User: A binder for the RNA polymerase sigma-70 factor from Chitinophagaceae faces a site that mixes greasy, aromatic and charged side chains. How can it bury the nonpolar ones without stranding a charge away from water?

Target: MEMQVSDFDQHTDKFLLQQLTHNDKAAFTAIYQRYWKSLFREAMNVLRSQKEAEDCVQELFVSLWNRRQHLPEIADLKAYMKTAVRYRCIDRIEREMILGGYLEDFTNYMEVHHSLPSVEEELYARELAANIDQLMDKMPGKMREVFRLSRLEQLTHREIAERLQISEETVKKQIYLALKILKSHLGGASLAIIIAATFIYK

Starting 80-residue minibinder: MAGLSDRPVELLLAAVIRIERSSPDPKADIRAQAEYAFERQADRLLAQARRSGDPEAVEQLRRRIDEDRAEFRRMLDEFL

Predicted structure:
């Protein structure tokens, strides 16, 4: 009966993957325990941020579980996962670079004119971001979708209008209404940054 | 959206919190930063459009940026 823990620790990756297709959470845990440290090291080599590297590794394992029924035939699980986490990290960097051309200039302004935020200020900002996320979940569906596209995909108002098959005027109105909802829960200075991000071209 | 672990948004919010704690006029500093960043991005877009060699495209983009700048400033006035 020692078998459940020691069986998975001693089994090949092929066997663990087969058990994973049968929704075996112990097999999933065994794969996680076997490889998370090497995957974290790979992510750290790309991202240089401990928290972002942890997030990328977590996302990889969530994806592995969710796609367990549709995995390709994997000859070398360690190599497969290292490649996958590397691509996830590179995709994250590319998205941040596209989003961050505007944001990079803002950050540089901070470094010249103010000190960088403390760890406490970053933690408080994370709590504020979570509050914004909750408020967005309560928005009417069209308003939420317009605001999400503006912020996450950096689409212009015209591109959003084309995607959603509505007028550009309607897009601007939905964004305005979303900001009014956020204003009741946020200070004006915090909202100004959201406005700047919303009006970024591309 | 903010809860999507979007590090640049978290950094911007942290910067705002820092300014609110350290600046004698936080709203003016935030406006200056937002306007500075807007204009730098506008300059990048225009430079990219000029590389196309199509002067009509550049002028069309300039007019679009002017419209967006006006709306951006109106939104800052309303909400900041």
């Amino acid at each position: 009966m020692e078998m459940q823990v020691s069986d998975f620790d001693q089994h090949t990756d092929k066997f663990l993957l087969q058990q994973l297709t049968h929704n075996d959470k112990a097999a999933f845990t065994a794969i996680y325990q076997r490889y998370w440290k090497s995957l974290f090291r790979e992510a750290m080599n790309v991202l240089r941020s401990q928290k972002e590297a942890e997030d990328c590794v977590q996302e990889l394992f969530v994806s592995l579980w969710n796609r367990r029924q549709h995995l390709p035939e994997i000859a070398d699980l360690k190599a497969y996962m290292k490649t996958a986490v590397r691509y996830r990290c590179i995709d994250r960097i590319e998205r941040e670079m596209i989003l961050g051309g505007y944001l990079e200039d803002f950050t540089n302004y901070m470094e010249v004119h103010h000190s960088l935020p403390s760890v406490e200020e970053e933690l408080y900002a994370r709590e504020l971001a979570a509050n914004i996320d909750q408020l967005m979940d309560k928005m009417p569906g069209k308003m939420r979708e317009v605001f999400r596209l503006s912020r996450l995909e950096q689409l212009t108002h015209r591109e959003i209008a084309e995607r959603l098959q509505i007028s550009e005027e309607t897009v601007k109105k939905q964004i305005y209404l979303a900001l009014k909802i956020l204003k009741s829960h946020l200070g004006g200075a915090s909202l100004a940054i959201i406005i700047a991000a919303t009006f970024i071209y591309k | 959206m903010a809860g999507l672990s979007d590090r640049p948004v978290e950094l911007l919010l942290a910067a705002v919190i820092r300014i609110e704690r350290s600046s004698p006029d936080p709203k003016a500093d935030i406006r200056a930063q937002a306007e500075y960043a807007f204009e730098r991005q506008a300059d990048r877009l225009l430079a990219q459009a000029r590389r196309s060699g199509d002067p009509e495209a550049v002028e069309q983009l300039r007019r679009r940026i002017d419209e967006d700048r006006a709306e951006f400033r109106r939104m800052l006035d309303e909400f900041l």

Expert: Comparing variants offers clues. All structures and binding outcomes here are computed, not measured. Each change is made in the three-helix binder, on the current lead, initially your starting design.

User: Should I19Q/R44T go into affinity maturation?

Expert: No; it is predicted to undermine binding. Binder I19, in helix 1, rests against target M110 and H114, while R44 in helix 2 has no steady partner. The variant cannot be placed reliably. Losing nonpolar contact at 19 is plausible, but neither change is isolated.

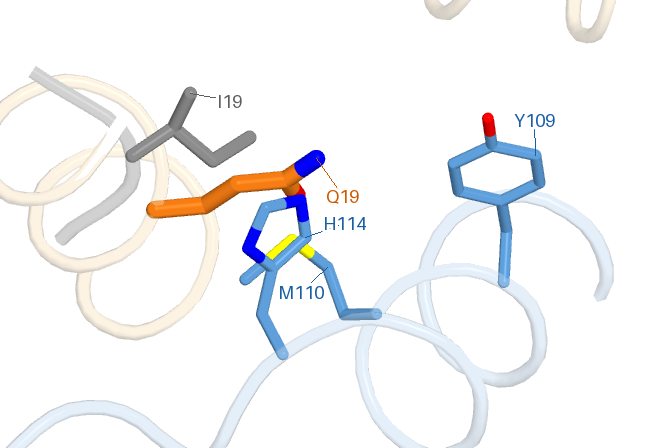
I19Q overlaid on the lead's pose near target Y109, M110 and H114, with the old side chain gray, the new orange and target residues blue. Only one of the repeated predictions is pictured each time, with dashes for its possible hydrogen bonds; the text counts only contacts that most of the models share.

User: Is M1F/F79R a gain or a loss?

Expert: A predicted loss, with no dependable pose. The binder's terminal M1 only grazes target L152, but F79 in helix 3 nestles among target Y176, L179, K180, K183, L191 and I195. Arginine probably suits that greasy, lysine-edged patch poorly, though M1F could contribute.

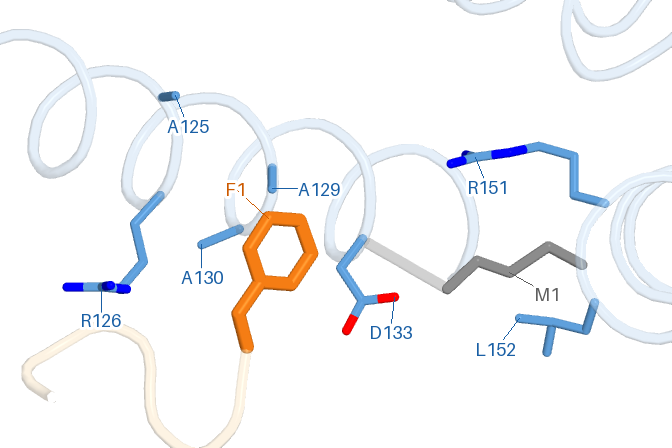
M1F overlaid on the lead's pose near target R126, R151 and L152.

User: True or false: E10D/I19R would outperform the current lead.

Expert: False; it is expected to underperform. Binder E10 in helix 1 forms a salt bridge with target R126. Aspartate has less reach, and arginine brings charge to the nonpolar contact at 19. Without a trustworthy pose, either could be responsible.

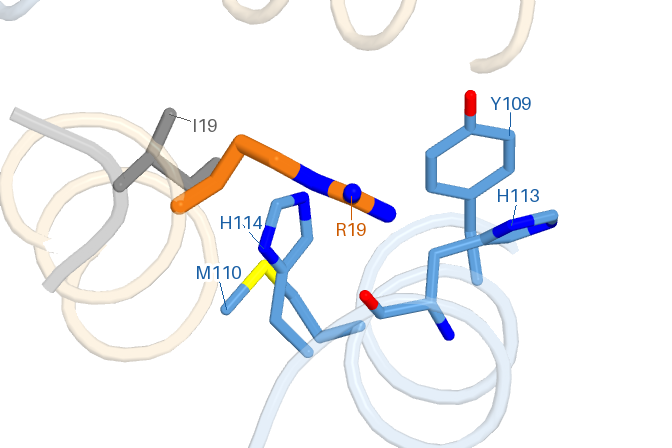
I19R overlaid on the lead's pose near target M110 and H114.

User: What's the binding outcome of A14T/I19N?

Expert: A predicted reduction, again with uncertain placement. Binder A14 in helix 1 fits against target P117 and E122. Threonine might crowd them, while asparagine makes position 19 polar.

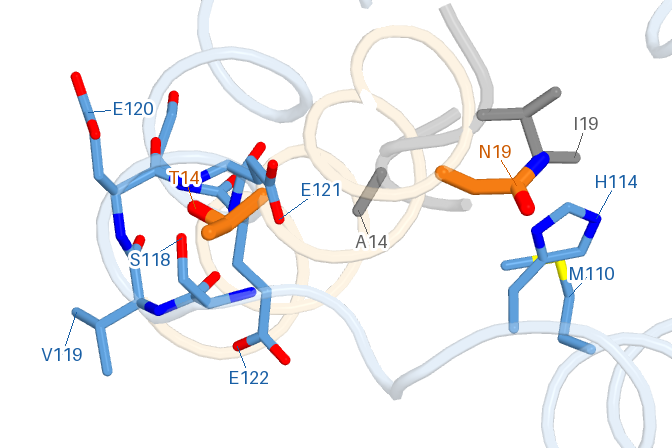
A14T/I19N overlaid on the lead's pose near target M110, H114 and E122.

User: Should E20L/F79Q go forward?

Expert: No; modelled binding weakens, and no clear pose emerges. Binder E20 in helix 1 touches only target A189, whereas F79 covers a broad patch. Losing the aromatic ring seems the likelier cause, although the pairing leaves that open.

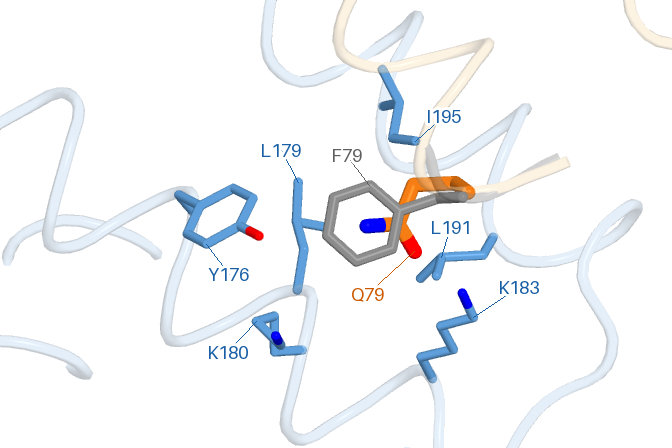
F79Q overlaid on the lead's pose near target Y176, L179 and I195.

User: Is I19W a gain or a loss?

Expert: A computed loss, attributable to position 19 alone. The pose is unresolved, but tryptophan may be too bulky beside target M110 and H114. Being hydrophobic apparently isn't enough.

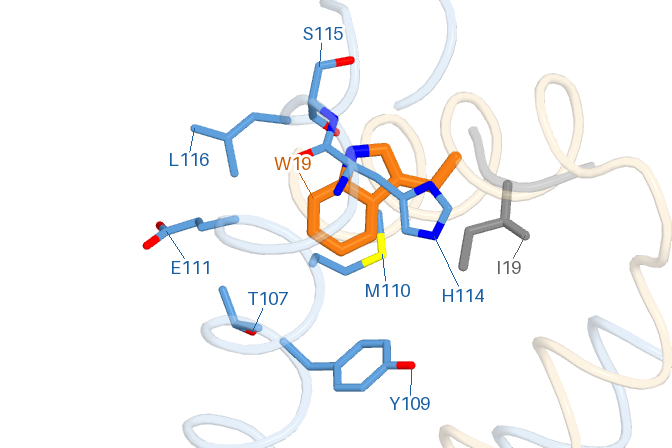
I19W overlaid on the lead's pose near target M110 and H114.

User: True or false: L12A would beat the current lead.

Expert: True, as predicted binding improves, and it becomes the current lead. In helix 1, leucine lies against target L103 and F106; alanine meets target I193 instead. Binder D68 gains target K202, while binder P8 loses target L99. A smaller side chain may let the helix settle more comfortably.

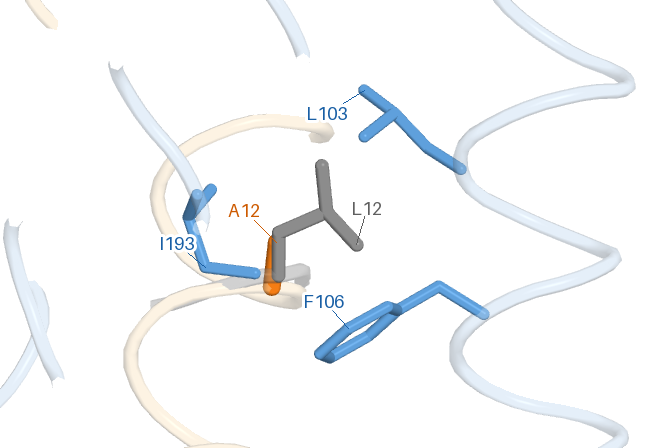
L12A with target L103, F106 and I193.

User: What does R18G do to binding?

Expert: It reduces predicted binding. Binder R18 in helix 1 lies along target M110 and P117, hydrogen-bonds to S115 and forms a salt bridge with E121. Glycine keeps just a faint touch on target E121 and may also loosen the helix.

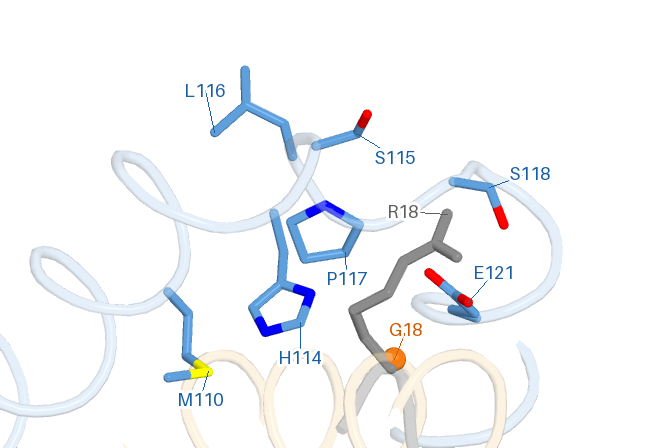
R18G with target M110, S115, P117 and E121.

User: Should L11Y go into affinity maturation?

Expert: Optional; predicted binding seems unaffected, so the lead stands. Binder L11 in helix 1 skims target T107 and E122, and tyrosine skims only T107. Contacts shuffle elsewhere, but the ring apparently finds little to grip.

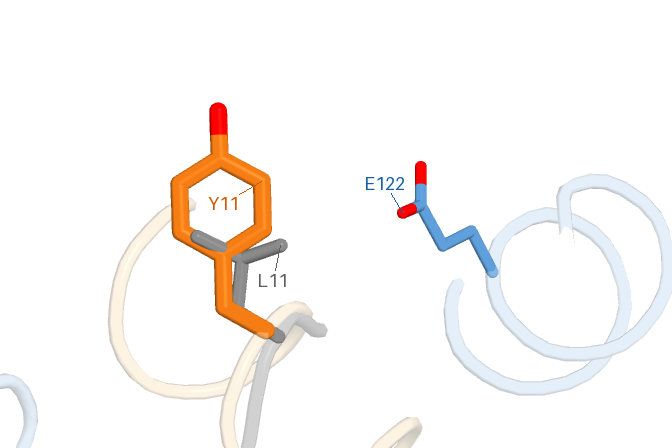
L11Y with target E122.

User: Is Q33A/A37V a gain or a loss?

Expert: A predicted gain, and both helix 2 changes are carried forward. Binder Q33 contacts target F106, Y109 and M110 and hydrogen-bonds to the F106 backbone; alanine keeps only Y109. Valine at 37 retains target Y102 and adds F106. Compact nonpolar groups may suit this aromatic face, but the pose shifts and neither change earns separate credit.

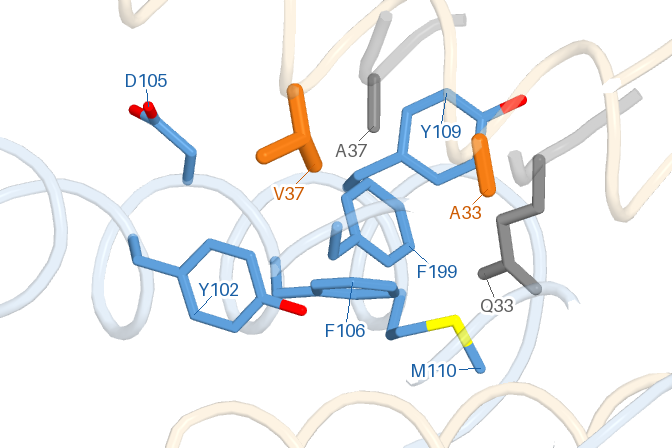
Q33A/A37V with target Y102, F106 and Y109.

User: True or false: R21N/Q41Y would outperform the current lead.

Expert: False; the two are predicted to tie, so neither change is kept. Binder position 21 in helix 1 trades salt bridges with target E120 and E121 for a hydrogen bond to E121. Position 41 in helix 2 leaves target Y102 for I98 and I200, hydrogen-bonding to the latter's backbone. Gains and losses may cancel.

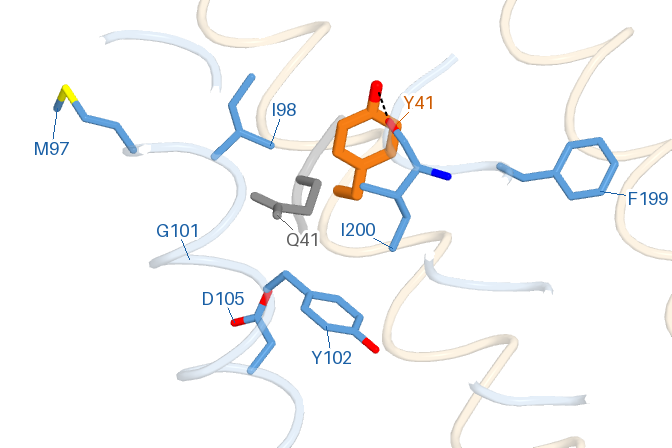
Q41Y with target I98, Y102 and I200.

User: What's the outcome of P8T/Q60R?

Expert: No meaningful shift in predicted binding, so the lead stays. Binder P8 in helix 1 touches target L99 and Y102, with a backbone hydrogen bond to Y102; threonine touches Y102 and L103. Position 60 in helix 3 has no lasting target contact either way.

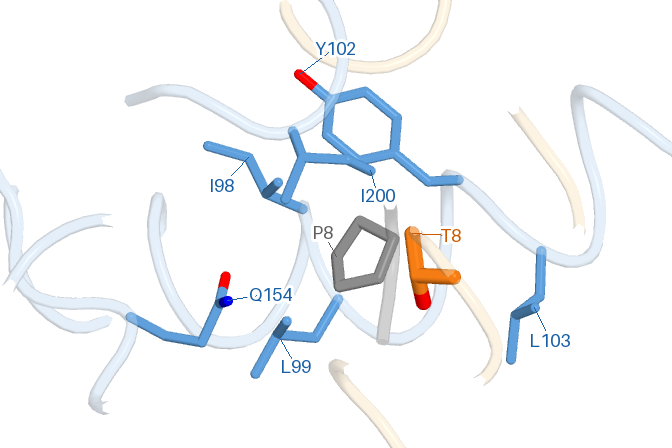
P8T with target L99, Y102 and L103.

User: Should A2Y/I19V go forward?

Expert: Yes; it boosts modelled binding and becomes the current lead. Binder loop position 2 has no steady partner before or after, and V19 keeps isoleucine's contacts with target M110 and H114. The pose shifts, bringing binder V16 and A33 onto target F106 while binder L11 leaves it. Valine's smaller size may permit this, though A2Y could matter.

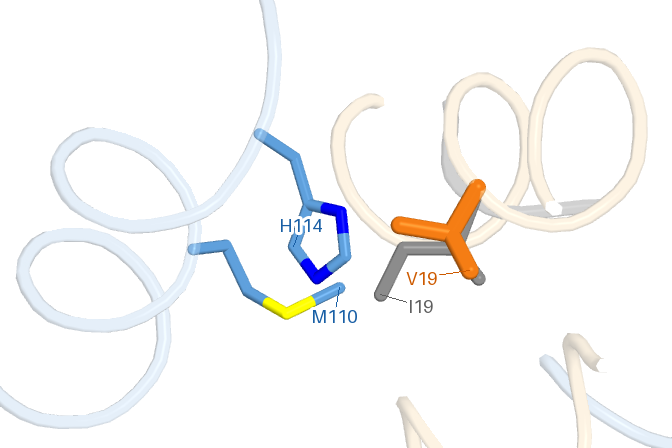
I19V with target M110 and H114.

User: Is R7Q/V37A a gain or a loss?

Expert: A predicted gain, and both changes are kept. Binder R7 in helix 1 sits near the likewise positive target R126; glutamine, with no steady contact, presumably relieves that repulsion. Restored A37 keeps valine's contacts with target Y102, D105 and F106, while binder A32 and A34 gain target Y109 and F106, respectively. The two effects cannot be separated, but valine appears dispensable.

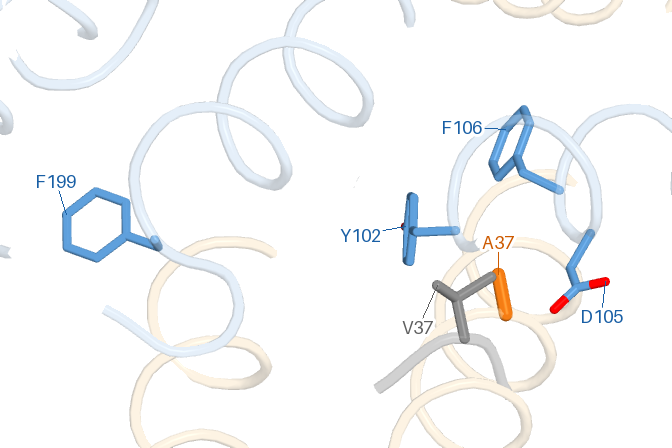
V37A with target Y102, D105 and F106.

User: True or false: E10T/R40E would beat the current lead.

Expert: False; a tie is predicted, and the lead stands. Binder T10 still touches target R126 but loses the salt bridge. Position 40 in helix 2 stays against target D105 despite turning negative. These contacts don't explain the absence of a penalty.

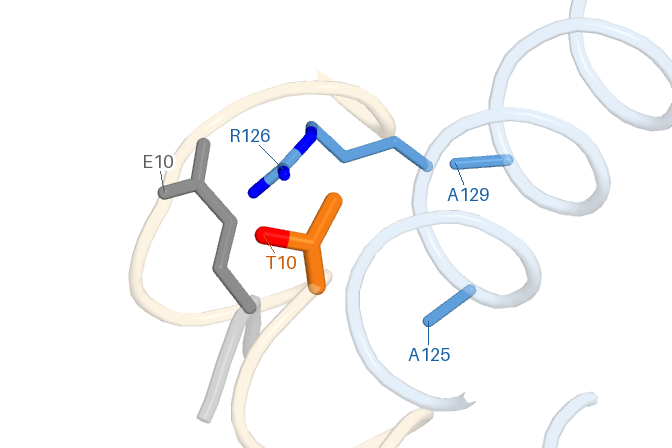
E10T with target A125, R126 and A129.

User: What's the binding outcome of A37Q/L76F?

Expert: A large predicted reduction. Binder Q37 keeps target Y102 and F106 and adds a hydrogen bond to Y102, but loses D105. Position 76 in helix 3 touches target A192 either way, while nearby binder F72 loses target Y102 and I195. Extra bulk at either position may pry the surfaces apart.

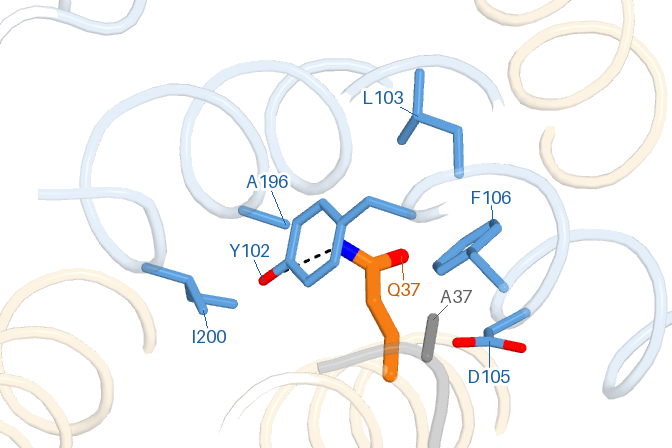
A37Q with target Y102, D105 and F106.

User: Which design ranks best overall?

Expert: The one carrying A2Y/R7Q/L12A/I19V/Q33A. Its interface is confidently modelled, and its predicted binding is far better than the start's.

Final sequence: MYGLSDQPVELALAAVIRVERSSPDPKADIRAAAEYAFERQADRLLAQARRSGDPEAVEQLRRRIDEDRAEFRRMLDEFL

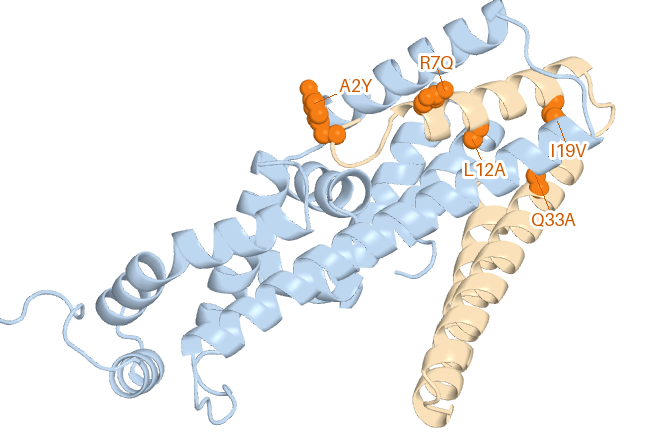
The whole final complex, target pale blue and binder pale orange, with side chains that differ from the start as orange spheres.

User: What does this target want from a binder?

Expert: The predictions favor a close nonpolar fit. In binder helix 1, that means alanine at 12, a modest branched side chain at 19, and L13, V16 and I17 supplying hydrophobic surface. In helix 2, small residues at 33 and 37 accommodate target Y102, F106 and Y109. In helix 3, F72, M75 and aromatic F79 cover the patch around target I195.

Among charges, they favor binder R18 beside target E121 and possibly a neutral position 7 near target R126; the salt bridges from binder positions 10 and 21 look more negotiable. They disfavor glycine at 18 and tryptophan at 19. On the weaker evidence of paired changes, they also disfavor polar or charged residues at 19 and 79, and side chains as large as glutamine at 37 or phenylalanine at 76.